# Editing a minibinder against 7-cyano-7-deazaguanine synthase

A tryptophan in a loop was the landmark of this site on 7-cyano-7-deazaguanine synthase from Aeromonas hydrophila, offering a broad aromatic face among many charged side chains. The binder set against it was a 67-residue minibinder that reached the site with two helices. All structures and binding outcomes here were computed, and none was checked by experiment.

Target sequence: MKKAVVVFSGGQDSTTCLVQALSRYDEVHAITFDYGQRHREEIETARRLASQLGIAAHKVMDVTMLGELAISALTRDEIPVSFELQDNGLPNTFVPGRNILFLTLAAIYAYQVGAEAVITGVCETDFSGYPDCRDEFVKALNQAVSLGLDRAIRFETPLMWLDKAETWALADHYGHLDTVRQQTLTCYNGIAGDGCGACPACDLRSRGLQQYLADKAGVAARLHQKTGLGEKSGC

Starting binder: SPSEGPFTPADEQRIKEIMARREEIVQVLKAGIGSAEERKRLREEYRRLNQELDALLAKRERARAAQ

Here is the predicted structure of the unmutated complex.
């Protein structure tokens, strides 16, 4: 029996990873982290989607102590989300240590449930440029936690080298384009679906969707070339 | 300016060049080739290419909608 743990926020990327995991694993667990994020509707969106998609278990972890240390637009209501980079070259939506903590805790959960994999929707091609979303970081942490747990737990990053249009194509490949478009929450202002139209997350999401819808066959071919996933049969 | 005015054959060619260069960068980063400083420069280039691509694709869509 193949088991996986998906780091699941209820956003576009993590939901795409969840529906792919359901096609590839016999038992899929989702873990959602409450770190005091700006819009708590994310947690309820995650609960609703996890229930709707029929996964084996959904764990919601209270890690709000992260917000005591990590200051960002996502952990402080008084800090507006910005399109501009801060002096350190990172967006003000960067939450220091977030994926370090999340992946470490997800690996502990994977150990406890006997899962062979932790799946996360981080990608290096994202405009945000977060250092804890980079392939080299994920691989280094994977090695550290596998050593520390004395077990080969594999971190999987199915979106790492995809652009946003290709990520939409992946969701459509598994028959979930409409679910992901209409029911996920990516908006930094807490508006599900197409979002507020005014934040960096909504902008990136909507441009990717427009690019995919304008050229489904071309984007699907790029996805197949990059991943080999879900064969381009029946073109 | 290249981001304003009608969508041209040069704009279409630039889109193709950006797509090819992005894929080249992905292959280098995926393989872990180069120093940390070289990989940082490639990530910065990738972000700039994405911004240019988004502008060109939006320009193309405006031209298609006008027909």
């Amino acid at each position: 029996m193949k088991k996986a743990v998906v780091v699941f926020s209820g956003g576009q990327d993590s939901t795409t990873c969840l529906v792919q995991a359901l096609s590839r694993y016999d038992e899929v667990h989702a873990i959602t982290f409450d770190y005091g994020q700006r819009h708590r509707e994310e947690i309820e969106t995650a609960r609703r989607l996890a229930s709707q998609l029929g996964i084996a278990a959904h764990k919601v972890m209270d890690v709000t102590m992260l917000g005591e240390l990590a200051i960002s637009a996502l952990t402080r209501d008084e800090i507006p989300v910005s399109f501009e980079l801060q002096d350190n070259g990172l967006p003000n939506t960067f939450v220091p240590g977030r994926n370090i903590l999340f992946l470490t805790l997800a690996a502990i959960y994977a150990y406890q449930v006997g899962a062979e994999a932790v799946i996360t929707g981080v990608c290096e091609t994202d405009f945000s440029g977060y250092p804890d979303c980079r392939d080299e970081f994920v691989k280094a942490l994977n090695q550290a936690v596998s050593l520390g747990l004395d077990r080969a737990i594999r971190f999987e990053t199915p979106l790492m080298w995809l652009d946003k249009a290709e990520t939409w194509a992946l969701a459509d490949h598994y028959g979930h384009l409409d679910t992901v478009r209409q029911q996920t929450l990516t908006c930094y202002n807490g508006i599900a679906g197409d979002g507020c139209g005014a934040c960096p997350a909504c902008d990136l999401r909507s441009r990717g969707l427009q690019q995919y819808l304008a050229d489904k066959a071309g984007v699907a071919a790029r996805l197949h070339q990059k991943t080999g996933l879900g064969e381009k049969s029946g073109c | 300016s290249p981001s304003e005015g009608p969508f041209t054959p040069a704009d279409e060619q630039r889109i193709k060049e950006i797509m090819a260069r992005r894929e080249e960068i992905v292959q280098v980063l995926k393989a872990g080739i180069g120093s940390a400083e070289e990989r940082k420069r490639l990530r910065e280039e990738y972000r700039r290419l994405n911004q240019e691509l988004d502008a060109l694709l939006a320009k193309r869509e405006r031209a298609r909608a006008a027909q």

In the starting model, the binder's first helix laid V26, L29 and K30 against the target's W161, while its second helix ran along the target from E136 to Q211. Each design was made from the best one so far, called the working design, and compared with it.

## Design 1: K40E

The binder's K40, in the second helix, had no lasting contact with the target. With K40E, the complex was predicted to form about as readily, so the edit was not kept.

The glutamate formed a salt bridge with target R134, and binder L29, R43 and Y46 settled against target F127. However, R43 lost its bridge to target E136, so gains and losses may have cancelled.

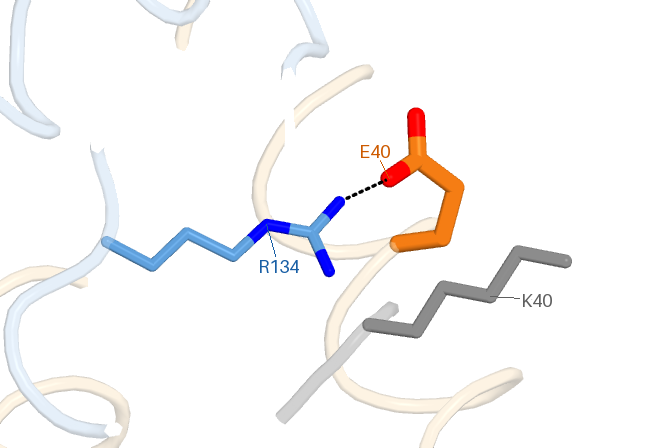
K40E beside target R134, with the old side chain in gray, the new one in orange and target residues in blue. Each close-up shows one of several predicted models, with close polar atoms joined by dashes; a bond that most other predictions lack is treated as absent in the text.

## Design 2: V26I, K40E, N50T

Binder V26 rested on target W161, K40 had no steady partner, and N50 grazed target T125. In predicted binding, the advantage went to the variant, which became the working design.

I26 stayed on W161, E40 paired with target R134, and T50 made no steady contact. Since K40E alone had tied, the other edits probably mattered, perhaps through isoleucine's larger nonpolar surface, but their shares could not be separated.

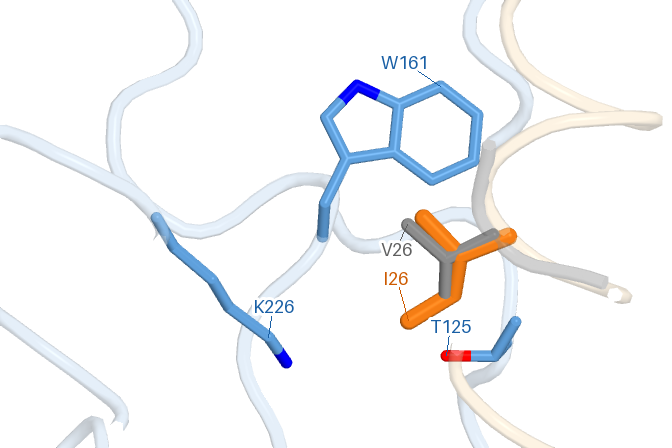
V26I with target T125, W161 and K226.

## Design 3: Y46S

Y46, in the binder's second helix, lay against target T125. The bottom line on Y46S was far poorer predicted binding.

The variant could not be placed reliably on the target. Serine is much too short to fill the space of a tyrosine ring, so lost packing against this target loop was the likely cause.

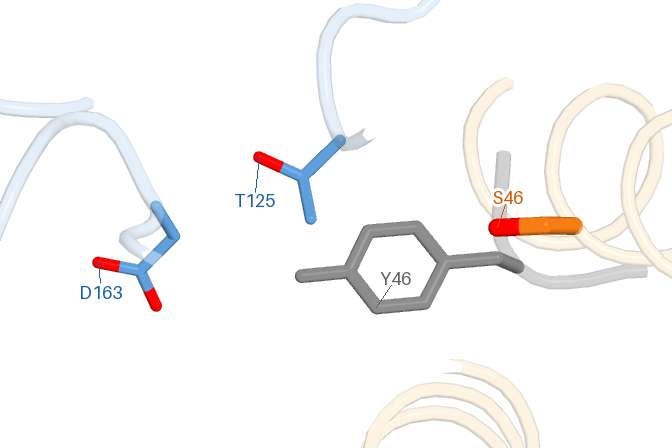
Y46S with target T125 and D163.

## Design 4: R22Y

R22, in the binder's first helix, formed a salt bridge with target D163 while sitting near the like charge of target R222. Against the working design, R22Y was predicted to bind far more weakly.

No dependable arrangement of the complex emerged. Tyrosine cannot replace the charge pairing with D163, and any relief from repulsion by R222 apparently failed to compensate.

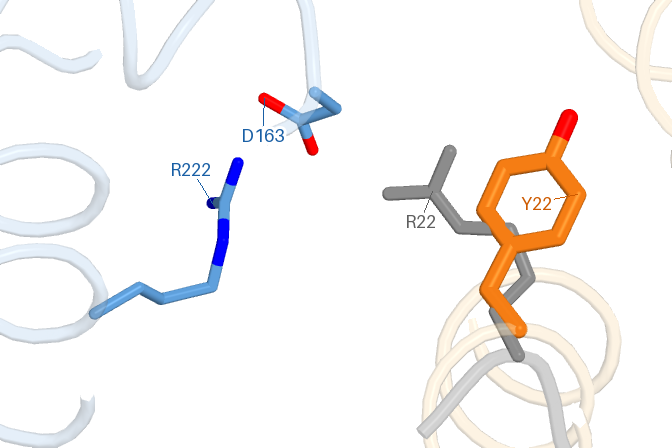
R22Y with target D163 and R222.

## Design 5: K30V, R43Y

Binder K30 leaned on target W161, while binder R43 bridged to target E124 and lay along target R134 despite their shared charge. With both edits, the complex was expected to form far less readily.

The binder's position became uncertain. Valine lacks lysine's reach and tyrosine lacks arginine's charge, so either edit could have been responsible.

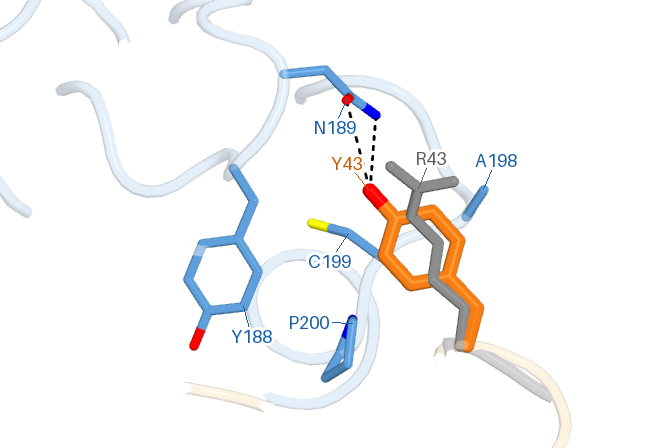
R43Y with target Y188, N189, A198, C199 and P200, the old binder overlaid on the new pose.

## Design 6: E23D

E23, in the binder's first helix, only brushed target K226. E23D against the working design was a tie in predicted binding, and E23 stayed.

Aspartate brushed K226 too, suggesting that a shorter acid served equally well at this marginal contact. Binder I26 gained packing on target T125, and binder Q51 on target F127, without evident benefit.

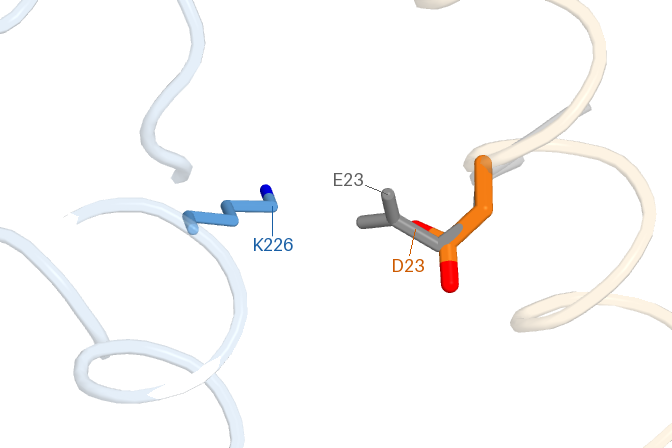
E23D beside target K226.

## Design 7: D54L, L57F

Binder D54 lay against target R207, formed a salt bridge with it and hydrogen-bonded to target Q211, on which binder L57 also rested. The verdict on the pair was much poorer modelled binding.

There was no trustworthy pose to inspect. Leucine can make neither of aspartate's polar interactions, which was a plausible cause, although the bulkier F57 may also have fitted badly.

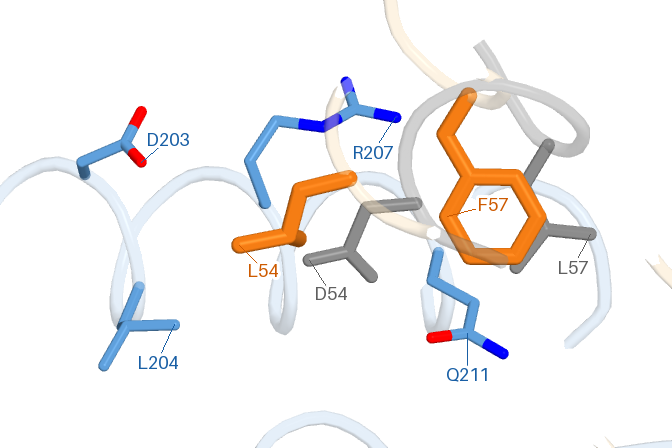
D54L and L57F with target D203, L204, R207 and Q211.

## Design 8: E40W, Q51Y

Binder E40 was paired with target R134, and binder Q51 lightly touched target F127. Compared with the working design, the variant's computed binding was weaker.

W40 only skimmed R134, while Y51 lay against target R207. Binder I26 also picked up target T125, and binder L29 and R43 reached F127. The added packing may have been worth less than the lost salt bridge, though neither edit was tested alone.

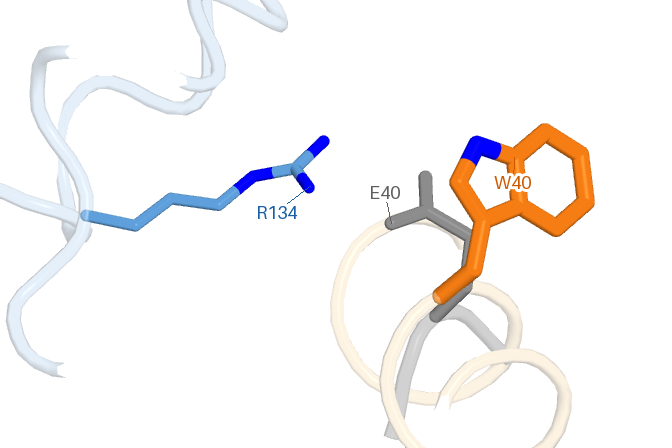
E40W beside target R134.

## Design 9: R22L, K30R, R43Y

The binder's R22 and R43 bridged to target D163 and E124 respectively, and its K30 lay on target W161. After these edits, the complex was predicted to form less readily.

The binder adopted a different pose. Its L22 met target L204, and its Y43 hydrogen-bonded to target Y188 and rested on P200. Binder R30 bridged to target E42, lay against H39 and Y188, and made backbone hydrogen bonds involving target H39 and T186. Losing both arginines probably released the original arrangement, and the new contacts did not appear to repay that loss.

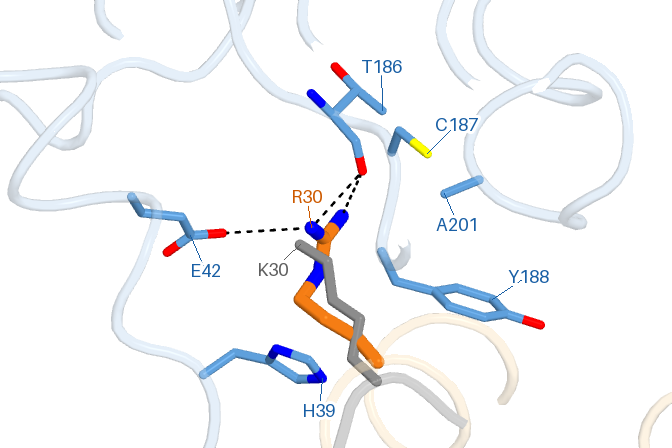
K30R with target H39, E42, T186, C187, Y188 and A201, the old binder overlaid on the new pose.

## Design 10: R22K

Binder R22 supplied the positive partner for target D163. Between R22K and the working design, the predicted binding advantage lay with the working design.

Lysine kept the charge but held no steady target contact. Together with R22Y, this suggested that pairing with D163 depended on arginine's longer reach and forked, hydrogen-bonding tip.

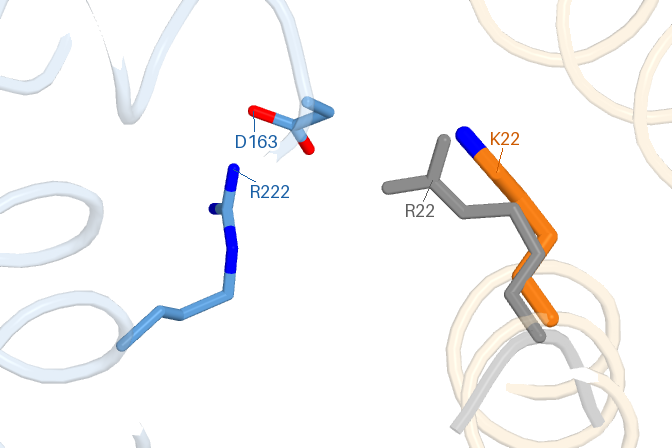
R22K with target D163 and R222.

## Design 11: L29S, Y46H, D54Q

Binder L29 sat on target W161, Y46 on target T125, and D54 engaged target R207 and Q211. The net result of these edits was far poorer predicted binding.

The model gave no reliable placement. Nonpolar surface shrank at two positions and a charge vanished at the other, so the damage may have been spread along the interface.

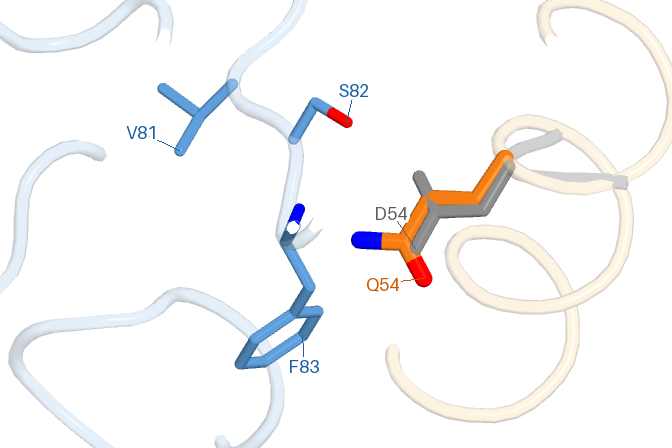
D54Q with target V81, S82 and F83, the old binder overlaid on the new pose.

## Design 12: E23W, Y46G, E61M

Binder E23 grazed target K226, while binder Y46 and E61 rested on target T125 and A214 respectively. Relative to the working design, expected binding was far weaker.

Where the binder sat was unresolved. Glycine removes the ring, as serine had, and tends to destabilize helices. That made Y46G a reasonable suspect without clearing the other edits.

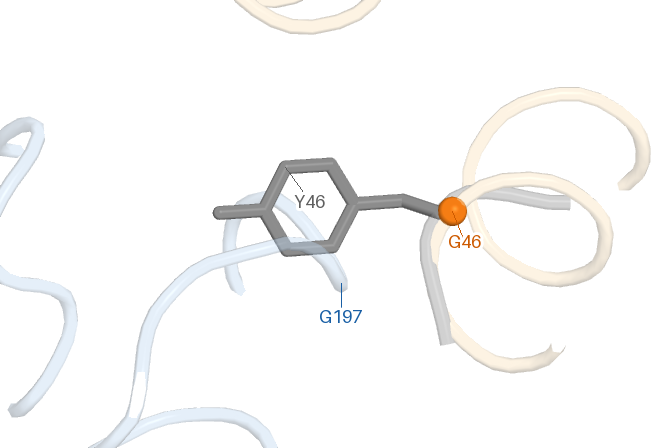
Y46G with target G197, the old binder overlaid on the new pose.

## Design 13: E40R, R43K, D54L

The binder's E40, R43 and D54 formed salt bridges with the target's R134, E124 and R207, in that order. With all three replaced, the complex was predicted to form much less readily.

No convincing pose was found. In the original arrangement, R40 would face another arginine, K43 might fall short of E124, and L54 could not pair with R207. Any of these could have contributed.

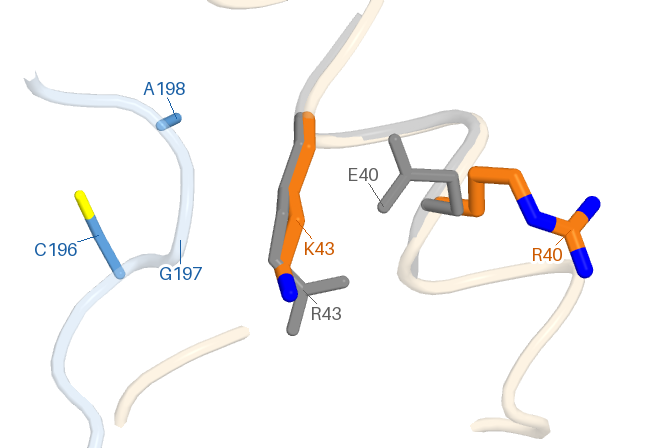
R43K and E40R with target C196, G197 and A198, the old binder overlaid on the new pose.

## Design 14: E40R, D54A

Binder E40 and D54 each offered an acid to a target arginine, R134 and R207 respectively. In computed binding, the working design held a large advantage.

The variant's contacts were too uncertain to read. Binder R43 was intact this time, so these edits sufficed for a severe loss, probably by spoiling the charge match with the target's arginines.

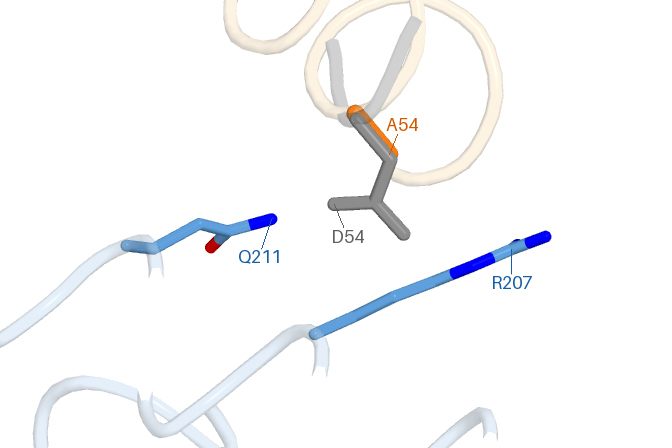
D54A with target R207 and Q211.

## Design 15: G32E, A55L

Neither G32, in the loop between the binder's helices, nor A55, in its second helix, touched the target consistently. The bottom line was improved predicted binding, and both edits entered the working design.

The contacts did not explain the gain: E32 sat near the like charge of target D135, and L55 had no steady partner. Replacing glycine may have stiffened the loop, but that remained a guess.

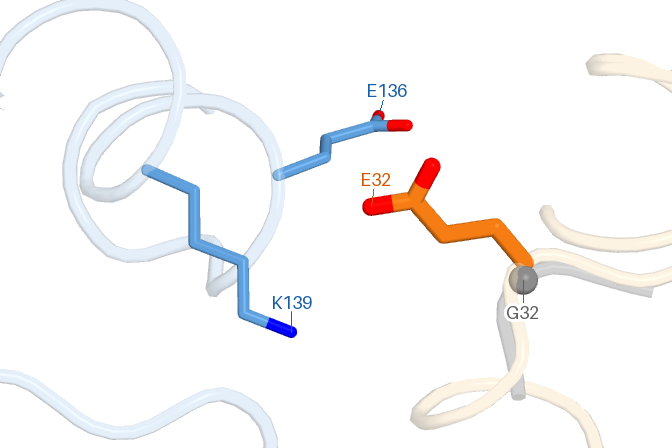
G32E with target E136 and K139.

## Design 16: I26L

In the working design, binder I26 now nestled against target T125 and W161. By comparison, I26L was predicted to bind slightly more strongly, and it was carried forward.

Leucine kept the same partners, and binder T50 gained packing on target F127. Moving the side chain's branch away from the backbone may have let the helices seat a little better.

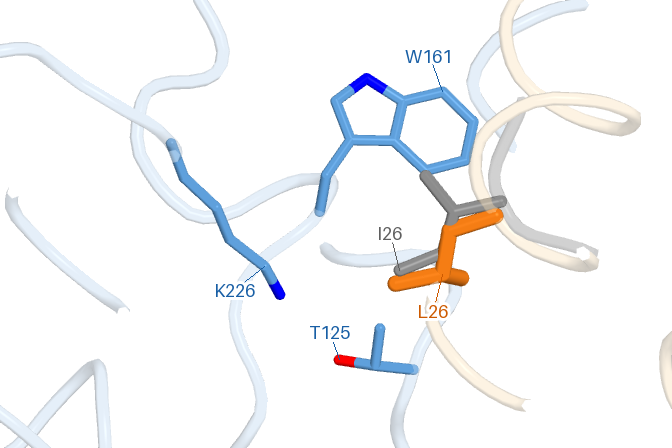
I26L with target T125, W161 and K226.

## Design 17: L26V, E32Q, E40K

Binder L26 touched target T125 and W161, and binder E40 paired with target R134. Binder E32, still near target D135, by now also bridged to target K139. With these edits, the complex was expected to form far less readily.

V26 kept W161 but lost T125, Q32 only grazed target D135, E136 and K139, and K40 found no steady partner. Binder E23 lost both a bridge to target K226 and its proximity to target E166, while binder R47 traded packing on target F127 for a hydrogen bond to its backbone. Lost salt bridges and thinner packing probably acted together.

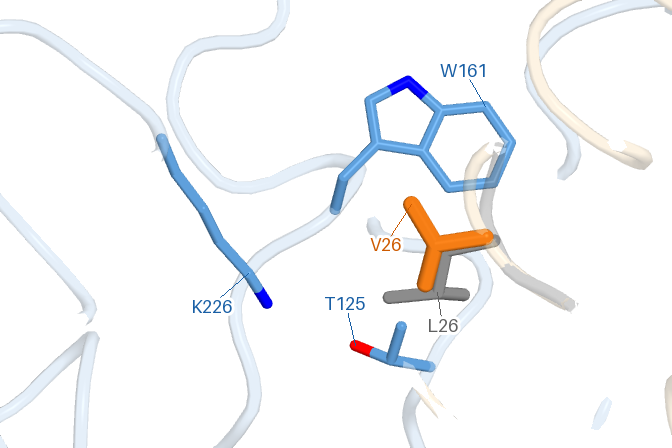
L26V with target T125, W161 and K226.

## The final design

Design 16 was the best overall, with far better predicted binding than the start and a confidently modelled interface. It carried V26L, G32E, K40E, N50T and A55L.

Final binder: SPSEGPFTPADEQRIKEIMARREEILQVLKAEIGSAEERERLREEYRRLTQELDLLLAKRERARAAQ

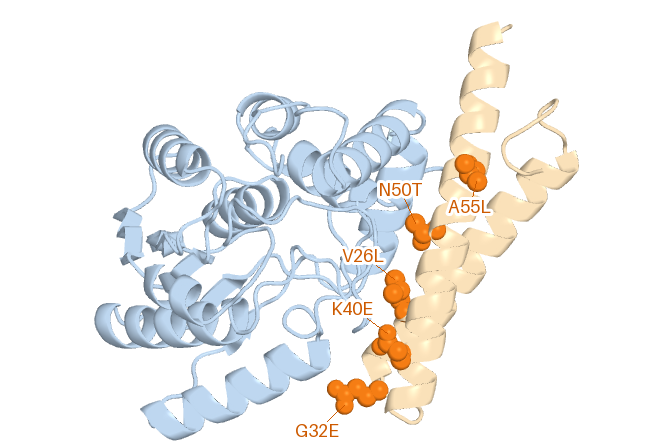
The whole final complex, with the target in pale blue, the binder in pale orange and side chains that differ from the start as orange spheres.

## What this target wants from a binder

The predictions favored nonpolar packing on the target's loops. Binder L26, L29 and K30 covered target W161, with leucine slightly ahead of isoleucine at position 26. Binder Y46 supplied a large ring against target T125, and binder R47 and T50 lay on target F127.

Around that patch, they favored matched charges: arginine at binder positions 22 and 43 for target D163 and E124, and acids at binder positions 40 and 54 for target R134 and R207. An acid at binder position 32, near target K139, may also have helped. The evidence was cleanest for R22 and Y46, which were edited alone. Support for E32, E40, R43 and D54 came from combined edits, and introducing E40 by itself only tied.

The changes to avoid, by these predictions, were shrinking binder Y46, replacing R22 even with lysine, and trading the acids that faced the target's arginines for neutral or positive side chains.